# Editing an antibody Fv against a nucleotidyl transferase domain protein

The target was a polymerase nucleotidyl transferase domain-containing protein from the Terrabacteria group, possibly a single domain of a longer chain.

Target sequence: MDPIVGDRLEEVAALCRAANIRRLDLFGSAALGTVDPETSDLDYVVDLGEYEPGVAMRYLRFAEALGTLFGRAVDLGTVPSIKDPTFKAEVDRTSRRIFGEQ

Starting Fv: VH: EVQLVESGGGLVRPGRSLRLSCTVSGFTSRTYIISWVRQAPGKGLEWISFIAKLRYIVTKEYAASVKGRFTISRDDSKNIAYLQMNSLKTEDTAVYYCTRFMFTASPGGVKIAMDVWGQGTTVTVSS VL: DIQMTQSPSSLSASVGDRVTITCRTSQDISDDLAWYQQKPGKAPKLLIFDASNLQTGVPSRFSGSGSGTVFTLTISSLQPEDFAAYYCQQYENSPFTFGQGTRLEIK

Predicted starting complex, target first:
Amino acid sequence: MDPIVGDRLEEVAALCRAANIRRLDLFGSAALGTVDPETSDLDYVVDLGEYEPGVAMRYLRFAEALGTLFGRAVDLGTVPSIKDPTFKAEVDRTSRRIFGEQ
Amino acid sequence: EVQLVESGGGLVRPGRSLRLSCTVSGFTSRTYIISWVRQAPGKGLEWISFIAKLRYIVTKEYAASVKGRFTISRDDSKNIAYLQMNSLKTEDTAVYYCTRFMFTASPGGVKIAMDVWGQGTTVTVSS
Amino acid sequence: DIQMTQSPSSLSASVGDRVTITCRTSQDISDDLAWYQQKPGKAPKLLIFDASNLQTGVPSRFSGSGSGTVFTLTISSLQPEDFAAYYCQQYENSPFTFGQGTRLEIK
Repeated sequence: MDPIVGDRLEEVAALCRAANIRRLDLFGSAALGTVDPETSDLDYVVDLGEYEPGVAMRYLRFAEALGTLFGRAVDLGTVPSIKDPTFKAEVDRTSRRIFGEQ
Repeated sequence: EVQLVESGGGLVRPGRSLRLSCTVSGFTSRTYIISWVRQAPGKGLEWISFIAKLRYIVTKEYAASVKGRFTISRDDSKNIAYLQMNSLKTEDTAVYYCTRFMFTASPGGVKIAMDVWGQGTTVTVSS
Repeated sequence: DIQMTQSPSSLSASVGDRVTITCRTSQDISDDLAWYQQKPGKAPKLLIFDASNLQTGVPSRFSGSGSGTVFTLTISSLQPEDFAAYYCQQYENSPFTFGQGTRLEIK
């Protein structure tokens, strides 16, 4: 796990608790420790729990909070929104749980 | 400067369809949300729909008064959001505004409000 | 749906008066409340977001307060341009309902 994320795990956890996030995984270059400080986005998969009314705003508020925390673009997906099998296999292979139960 | 311009309003008979457009110009935040709000003559404001699109998720929401009849969509290559209005009723007569939700950093975290409004386009549904 | 009730529905006031408009919600919305001003024939304009934050370019005579279920908009010294309709709106949960409006008229 790249230190850019690894050094801030408690701050990420605080954002997750505030947004009532069930689980958050990191994948891609940040999970592998290969972040380019100049160009890499931080890639996450979030489990928002129940898809009740208001979930869209909860997702959007959380995405913006993560981007503000790291001062850089973040890509925030959900498991149901990842459709491409090759991309899904990469997420499954590289992902690391950073918040929530296994 | 972000600007929103609505178009496509007009006079239509009940049961017909109309498509409104909202053209977005200027700088936008990294999170892009367009909403539609209407105001019937002499009445207050009614939120009716929004669309949000991020890399992995597209979310649409509708007020009960229009759900099943109206469809919100967007064409990012043209910076246009659309409101397709089907099965129009006389109670759909209103000025229709498109709006943008703002995302700003502030004390207490990320905030959301409708900070940019278009001038509105008038839809009249009558026999 | 979260019901939004403004009071009063209308009021008359004079230039220089202090005016308070109240918005009550049917459930706790934390501070996810905005206030808008609308002049006849014009689009609404954002005044206050997150209950108390003044939007850029809005005069400091406007202020907002409250959290949970009761919120207020205060105009500390009315100016001629402040005679308009005022709306509260919650954005805690969809549908993002508005109050019925308050018409502020010149006395």

The site comprised a helical stretch from Ala56 to Ala65, strands carrying Asp43 and Val74 to Thr78, helical Ser81 and Phe87, and loop residues Phe27 and Gly54. Numbering ran sequentially along each chain. Binder residues are labelled heavy or light, and unlabelled residues are the target's.

All structures and binding effects here were computed, not measured. Each step edited the best design so far, the incumbent. The first incumbent was the starting Fv, which the model could not place reliably on the target.

## Step 1. Heavy F101L/V110S

The heavy F101L/V110S variant was predicted to bind about as tightly as the incumbent. In CDR-H3, an aromatic ring became aliphatic and a valine became polar. The binding mode remained uncertain, and the edits were dropped.

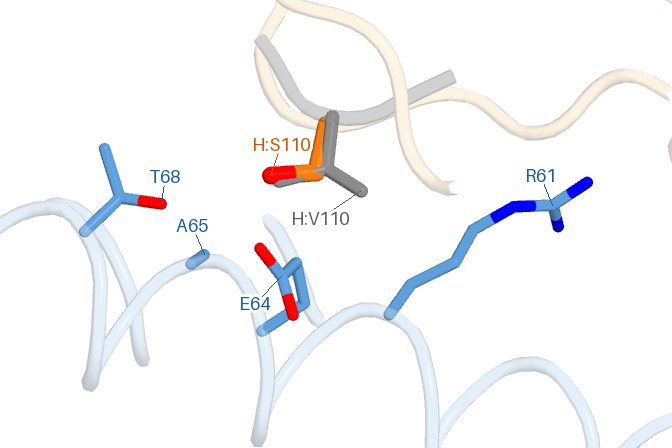
Heavy V110S with target Arg61, Glu64, Ala65 and Thr68, showing the old side chain in gray, the new in orange and target residues in blue. The close-ups each come from a single predicted structure, whose polar contacts are dashed; the text counts only contacts that most of the models share.

## Step 2. Heavy G108D

Variant heavy G108D behaved in the model as the incumbent's equal. Replacing a flexible CDR-H3 glycine with a charged residue left the Fv without a dependable placement, so glycine stayed.

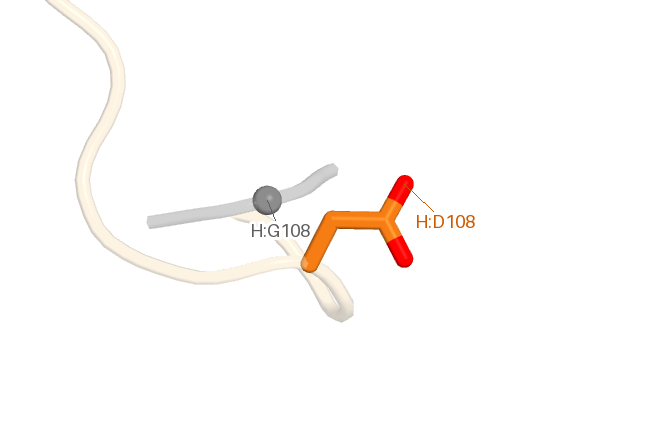
Heavy G108D, with no target residue near enough to draw.

## Step 3. Heavy T31S/V110I

Set against the incumbent, heavy T31S/V110I was an equivalent predicted binder. CDR-H1 lost a methyl group and CDR-H3 gained one. There was still no reliable interface to interpret, and neither edit was kept.

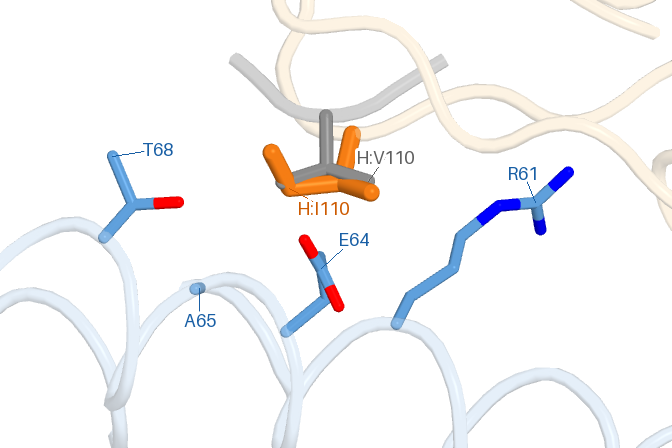
Heavy V110I with target Arg61, Glu64, Ala65 and Thr68.

## Step 4. Heavy T31S/A52P

Heavy T31S/A52P left predicted binding about where it was. This variant did settle on the target helix, with heavy Pro52 in CDR-H2 against Leu60 and heavy Ser31 grazing Glu64. Proline offered a plausible nonpolar partner for leucine, but with no clear gain the incumbent stood.

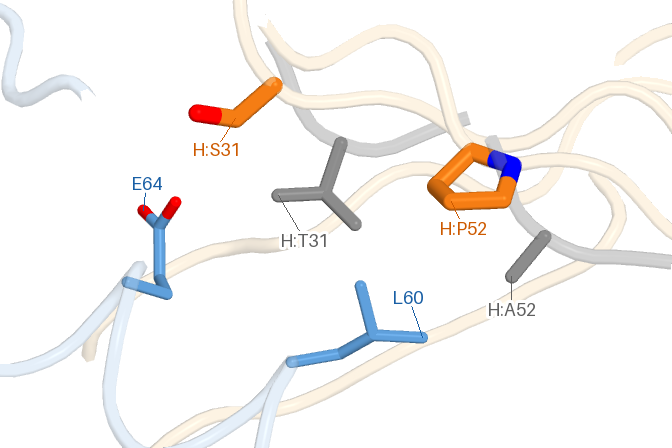
Heavy A52P/T31S with target Leu60 and Glu64.

## Step 5. Heavy A52G

Given heavy A52G, the model expected essentially unaltered binding. Removing this CDR-H2 methyl group left the docking unresolved, and alanine was retained.

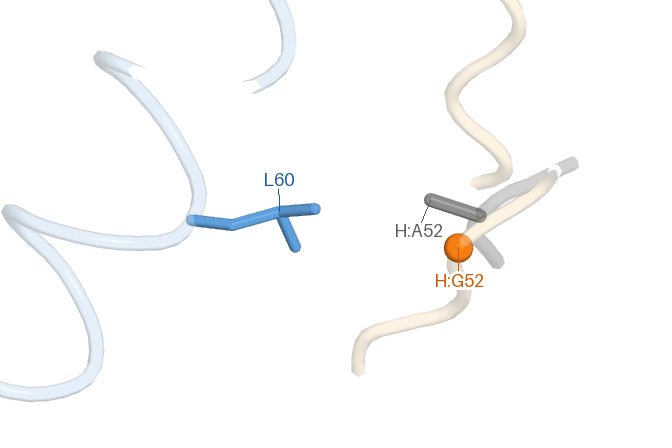
Heavy A52G with target Leu60.

## Step 6. Heavy T31W/F101Y

The computed effect of heavy T31W/F101Y was neutral. A large indole in CDR-H1 and an extra hydroxyl in CDR-H3 produced no trustworthy arrangement, and both were discarded.

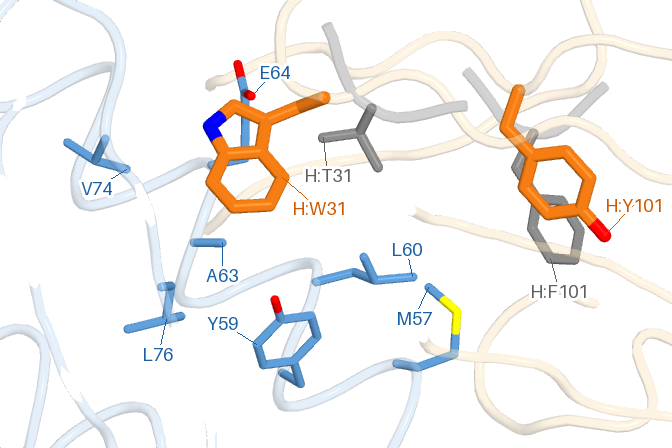
Heavy T31W/F101Y with target Met57, Tyr59, Leu60, Ala63, Glu64, Val74 and Leu76.

## Step 7. Light Y91D

The light Y91D variant was predicted to bind more tightly than the incumbent. The Fv now had a defined placement, with light Asp91 in CDR-L3 hydrogen bonding through its backbone to Arg61. A smaller, acidic residue may have made room for the arginine and complemented its charge, although no salt bridge appeared. This variant became the incumbent.

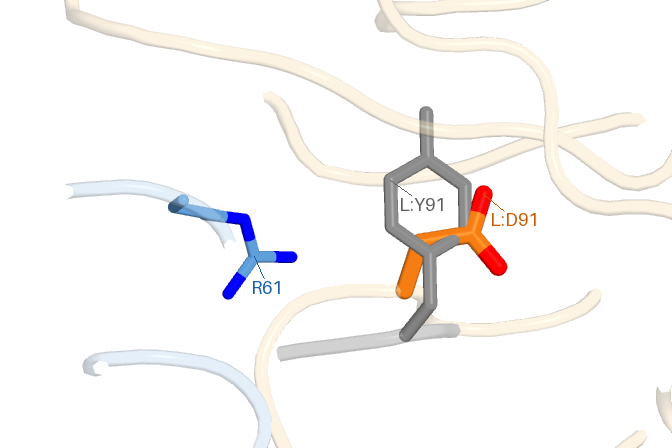
Light Y91D with target Arg61.

## Step 8. Heavy R55K/I57V

Variant heavy R55K/I57V behaved as an improved binder in the model. In CDR-H2, heavy Arg55 had formed salt bridges with Asp43 and Asp75, whereas heavy Lys55 only packed against Asp75. Heavy Val57 kept the isoleucine's contacts with Tyr59 and Gly77 but no longer reached Ser81. Elsewhere, light Asn93 came to rest on Met57.

The local losses did not explain the gain. The smaller side chains perhaps let the Fv seat better, but neither edit could be credited alone. Both were carried forward.

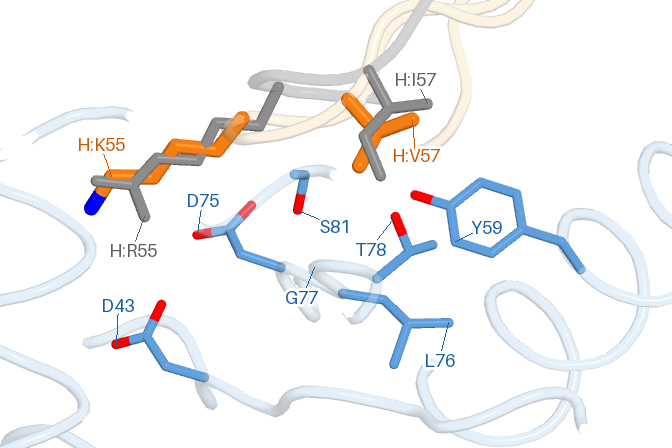
Heavy I57V/R55K with target Asp43, Tyr59, Asp75, Leu76, Gly77, Thr78 and Ser81.

## Step 9. Heavy A52S/A113G

Heavy A52S/A113G was computed to be about level with the incumbent. Heavy Ser52 lay against Leu60 as alanine had, and heavy position 113 in CDR-H3 made no lasting contact either way. Heavy Tyr56 gained Leu76 and heavy Ala105 gained Thr68, while heavy Ile112 lost Met57. These shifts may have cancelled, and the pair was not kept.

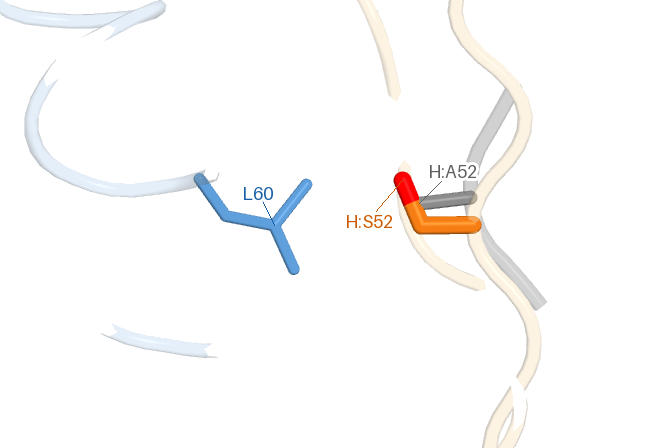
Heavy A52S with target Leu60.

## Step 10. Light N93E

Light N93E pushed predicted binding downward. Light Asn93 in CDR-L3 had nestled against Gly54 and Met57, but glutamate held no steady contact, and heavy Val110 also lost its packing on Arg61. A longer, charged side chain probably suited this uncharged patch poorly. Asparagine stayed.

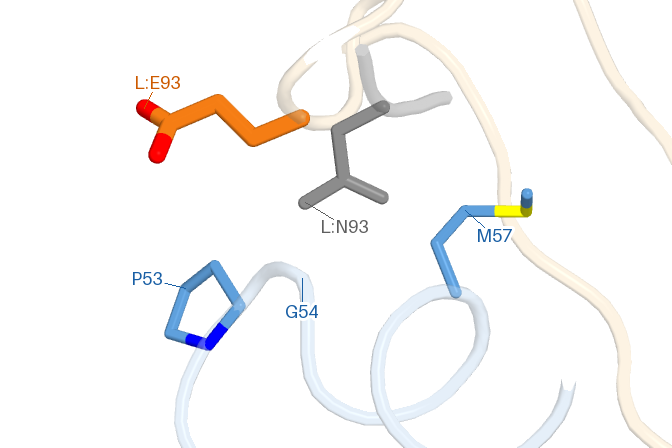
Light N93E with target Pro53, Gly54 and Met57.

## Step 11. Heavy T59N with light N93Q

Given heavy T59N with light N93Q, the model expected diminished binding. Heavy Thr59 in CDR-H2 had packed on Ala56, whereas asparagine only brushed Ala56, Tyr59 and Leu60. Light Gln93 gave up Met57 and merely skimmed Pro53 and Gly54. Light Glu92 lost its backbone hydrogen bond to Arg61, though heavy Tyr56 gained packing on Asp43 and Leu76.

Glutamine's loss of Met57 suggested that length mattered at light position 93 even without charge, but the heavy edit could have shared the blame. Both were rejected.

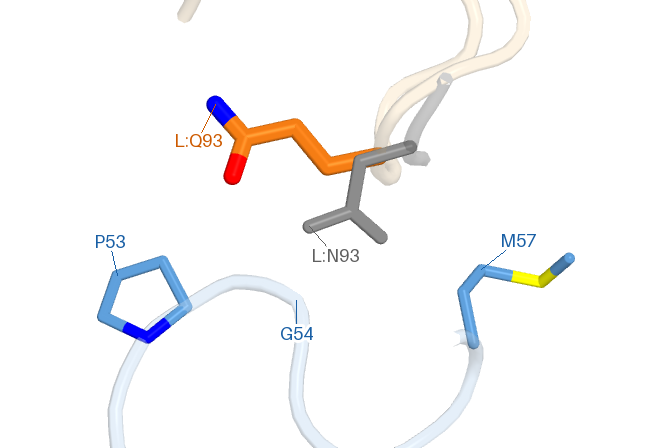
Light N93Q with target Pro53, Gly54 and Met57.

## Step 12. Heavy Y56W/F103R

The predicted effect of heavy Y56W/F103R was severely detrimental. Heavy Tyr56 in CDR-H2 had packed on Phe27, Asp75, Gly77 and Phe87 and hydrogen bonded to Asp43. Tryptophan kept the packing but lost the bond. In CDR-H3, heavy Arg103 lay against Glu64 as phenylalanine had and added a salt bridge.

Light Asp32 also gained a salt bridge to Arg61, and heavy Leu54 reached Leu76. However, heavy Val110 lost its backbone bond to Arg61 and light Asn93 left Met57. The new charge pairs apparently could not offset the disturbed fit. Either edit could have been responsible, and neither was kept.

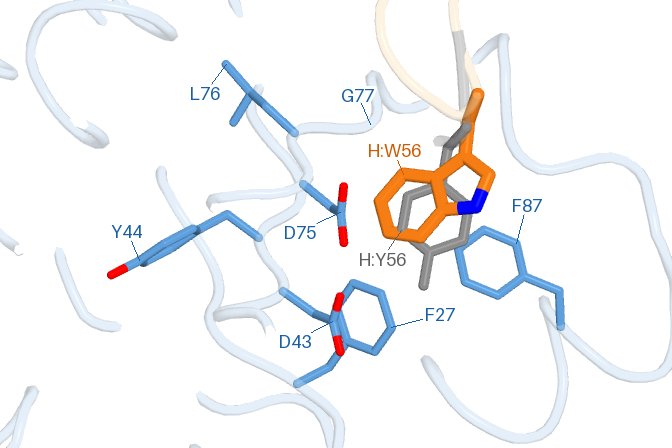
Heavy Y56W with target Phe27, Asp43, Tyr44, Asp75, Leu76, Gly77 and Phe87.

## Step 13. Heavy Y56S with light F96H

The variant carrying heavy Y56S and light F96H was predicted to bind less tightly than the incumbent. Serine kept a hydroxyl but none of the tyrosine's contacts, presumably for lack of reach. Light His96 in CDR-L3 still met Met57, as phenylalanine had, while light Asn93 lost Gly54 and Met57.

New contacts from heavy Phe50 to Ala56, heavy Lys55 to Asp41 and heavy Glu61 to the Gly54 backbone did not compensate. The missing tyrosine was the likelier cause, though it was not isolated. The incumbent remained.

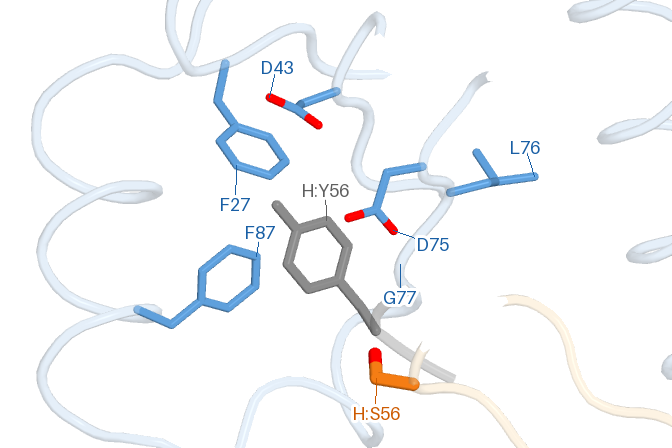
Heavy Y56S with target Phe27, Asp43, Asp75, Leu76, Gly77 and Phe87.

## Step 14. Heavy L54R with light N53T

Variant heavy L54R with light N53T was modelled as an improved binder. Heavy Leu54 in CDR-H2 had packed only on Tyr59. Arginine kept that contact, extended to Ala63 and hydrogen bonded to the Val74 backbone, pairing a nonpolar stem with a polar tip between helix and strand. Heavy Tyr56 gained Leu76, and light Asn93 lost Gly54.

Light position 53 in CDR-L2 had no steady contact before or after, so arginine was the more plausible, though unproven, contributor. Both edits entered the incumbent.

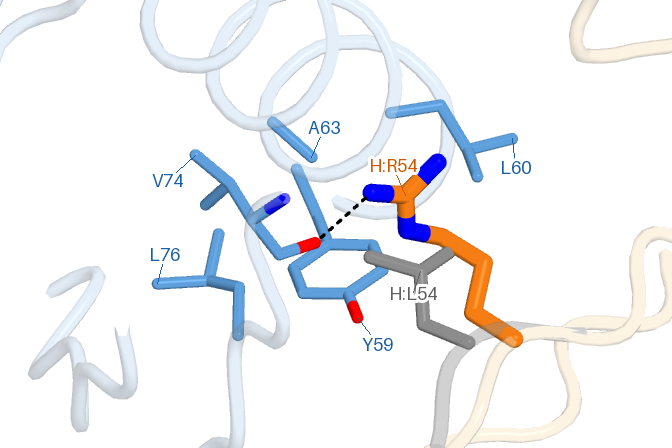
Heavy L54R with target Tyr59, Leu60, Ala63, Val74 and Leu76.

## Step 15. Heavy T104V

Set against the incumbent, heavy T104V was an equivalent predicted binder. This CDR-H3 position did not engage the target with either residue, consistent with a hydroxyl-to-methyl swap mattering little. Threonine stayed.

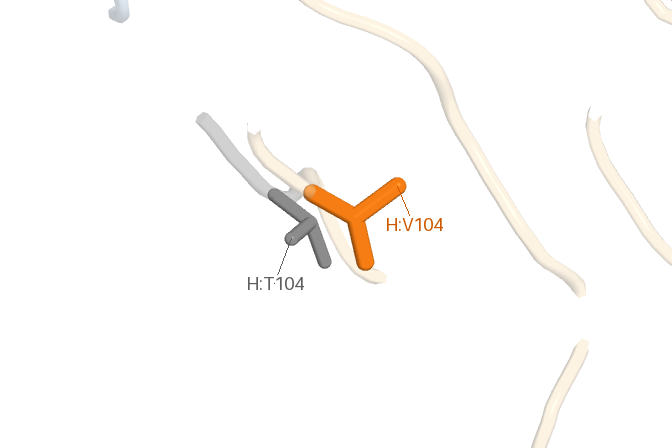
Heavy T104V, with no target residue within drawing range.

## Step 16. Heavy A52S/F101I

Heavy A52S/F101I pushed predicted binding upward. Heavy Ser52 preserved the contact with Leu60, and heavy position 101 made no persistent contact as phenylalanine or isoleucine, so the contacts did not explain the gain. Isoleucine might have influenced the shape of CDR-H3. The serine had appeared in the neutral step 9, but with another partner edit and background, so credit remained open. Both edits were adopted.

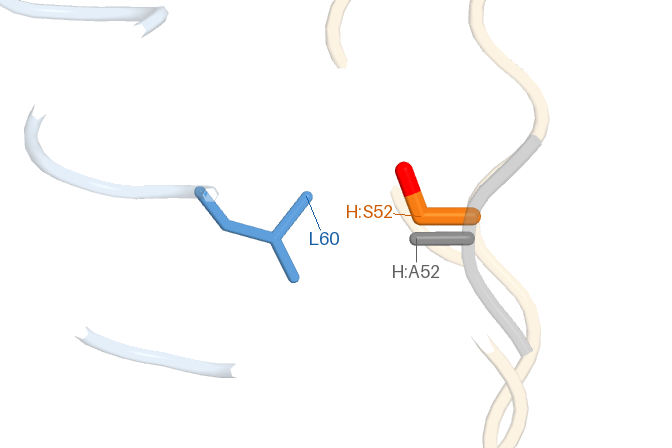
Heavy A52S with target Leu60.

## Step 17. Light E92K/N93E

Given light E92K/N93E, the model expected weaker binding. Light Lys92 retained the backbone hydrogen bond to Arg61, though it brought a positive charge near the arginine. Light Glu93 again lost Met57. Since N93E alone had been unfavorable, the cost of the lysine could not be judged. Both were dropped.

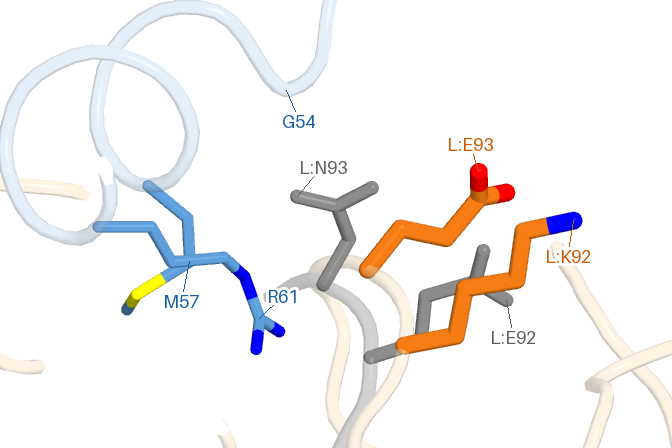
Light E92K/N93E with target Gly54, Met57 and Arg61.

## Step 18. Heavy T31N with light S94A

The computed effect of heavy T31N with light S94A was neutral. Heavy position 31 only grazed Glu64 and light position 94 only grazed Met57, both before and after. Such peripheral contacts probably contributed little, and the incumbent was retained.

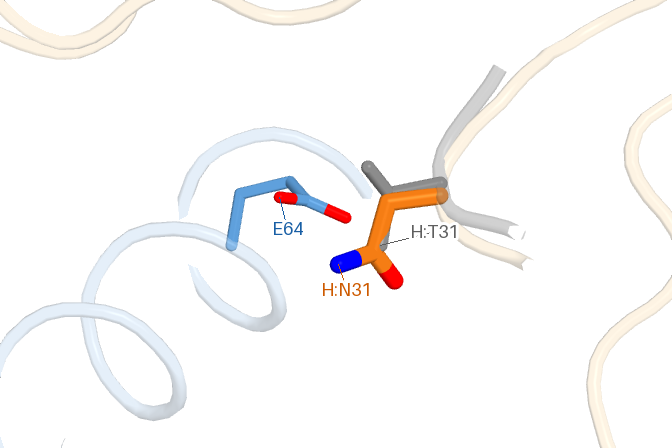
Heavy T31N with target Glu64.

## The resulting design

The best design came from step 16 and carried heavy A52S/L54R/R55K/I57V/F101I and light N53T/Y91D. It was predicted to bind far better than the start, with a confidently modelled interface.

Final Fv: VH: EVQLVESGGGLVRPGRSLRLSCTVSGFTSRTYIISWVRQAPGKGLEWISFISKRKYVVTKEYAASVKGRFTISRDDSKNIAYLQMNSLKTEDTAVYYCTRIMFTASPGGVKIAMDVWGQGTTVTVSS VL: DIQMTQSPSSLSASVGDRVTITCRTSQDISDDLAWYQQKPGKAPKLLIFDASTLQTGVPSRFSGSGSGTVFTLTISSLQPEDFAAYYCQQDENSPFTFGQGTRLEIK

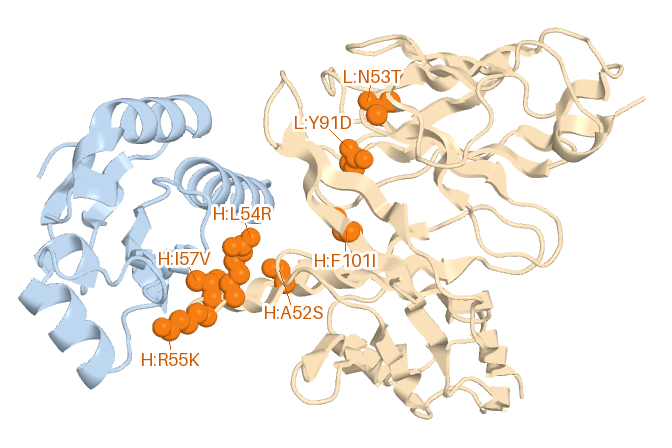
The final complex, with the target pale blue, the binder pale orange and side chains differing from the start as orange spheres.

## What this target wants from a binder

Along the strands, the predictions favored tyrosine at heavy position 56, with its ring against Phe27, Asp75, Leu76, Gly77 and Phe87 and a hydrogen bond to Asp43. Beside it, heavy Lys55 formed a salt bridge with Asp75 in the final model, and compact heavy Val57 met Tyr59 and Gly77. Long heavy Arg54 also lay against Tyr59, although its Val74 bond did not recur in that model.

Along the helix, they favored mostly nonpolar or small side chains. Heavy Phe50, heavy Ile112, light Phe96 and short, neutral light Asn93 surrounded Met57. Heavy Phe50, Ser52 and Phe103 covered Leu60, while heavy Thr59 and framework Glu61 met Ala56. Arg61 was held by backbone hydrogen bonds from light Asp91, light Glu92 and heavy Val110, the last also packing on Arg61, Glu64 and Ala65. At light position 91, aspartate was preferred over tyrosine.

The predictions argued most directly against glutamate at light position 93. Glutamine there and tryptophan or serine at heavy position 56 also fared poorly, though only alongside other edits. Added salt bridges did not rescue variants that disturbed the existing packing and hydrogen bonds.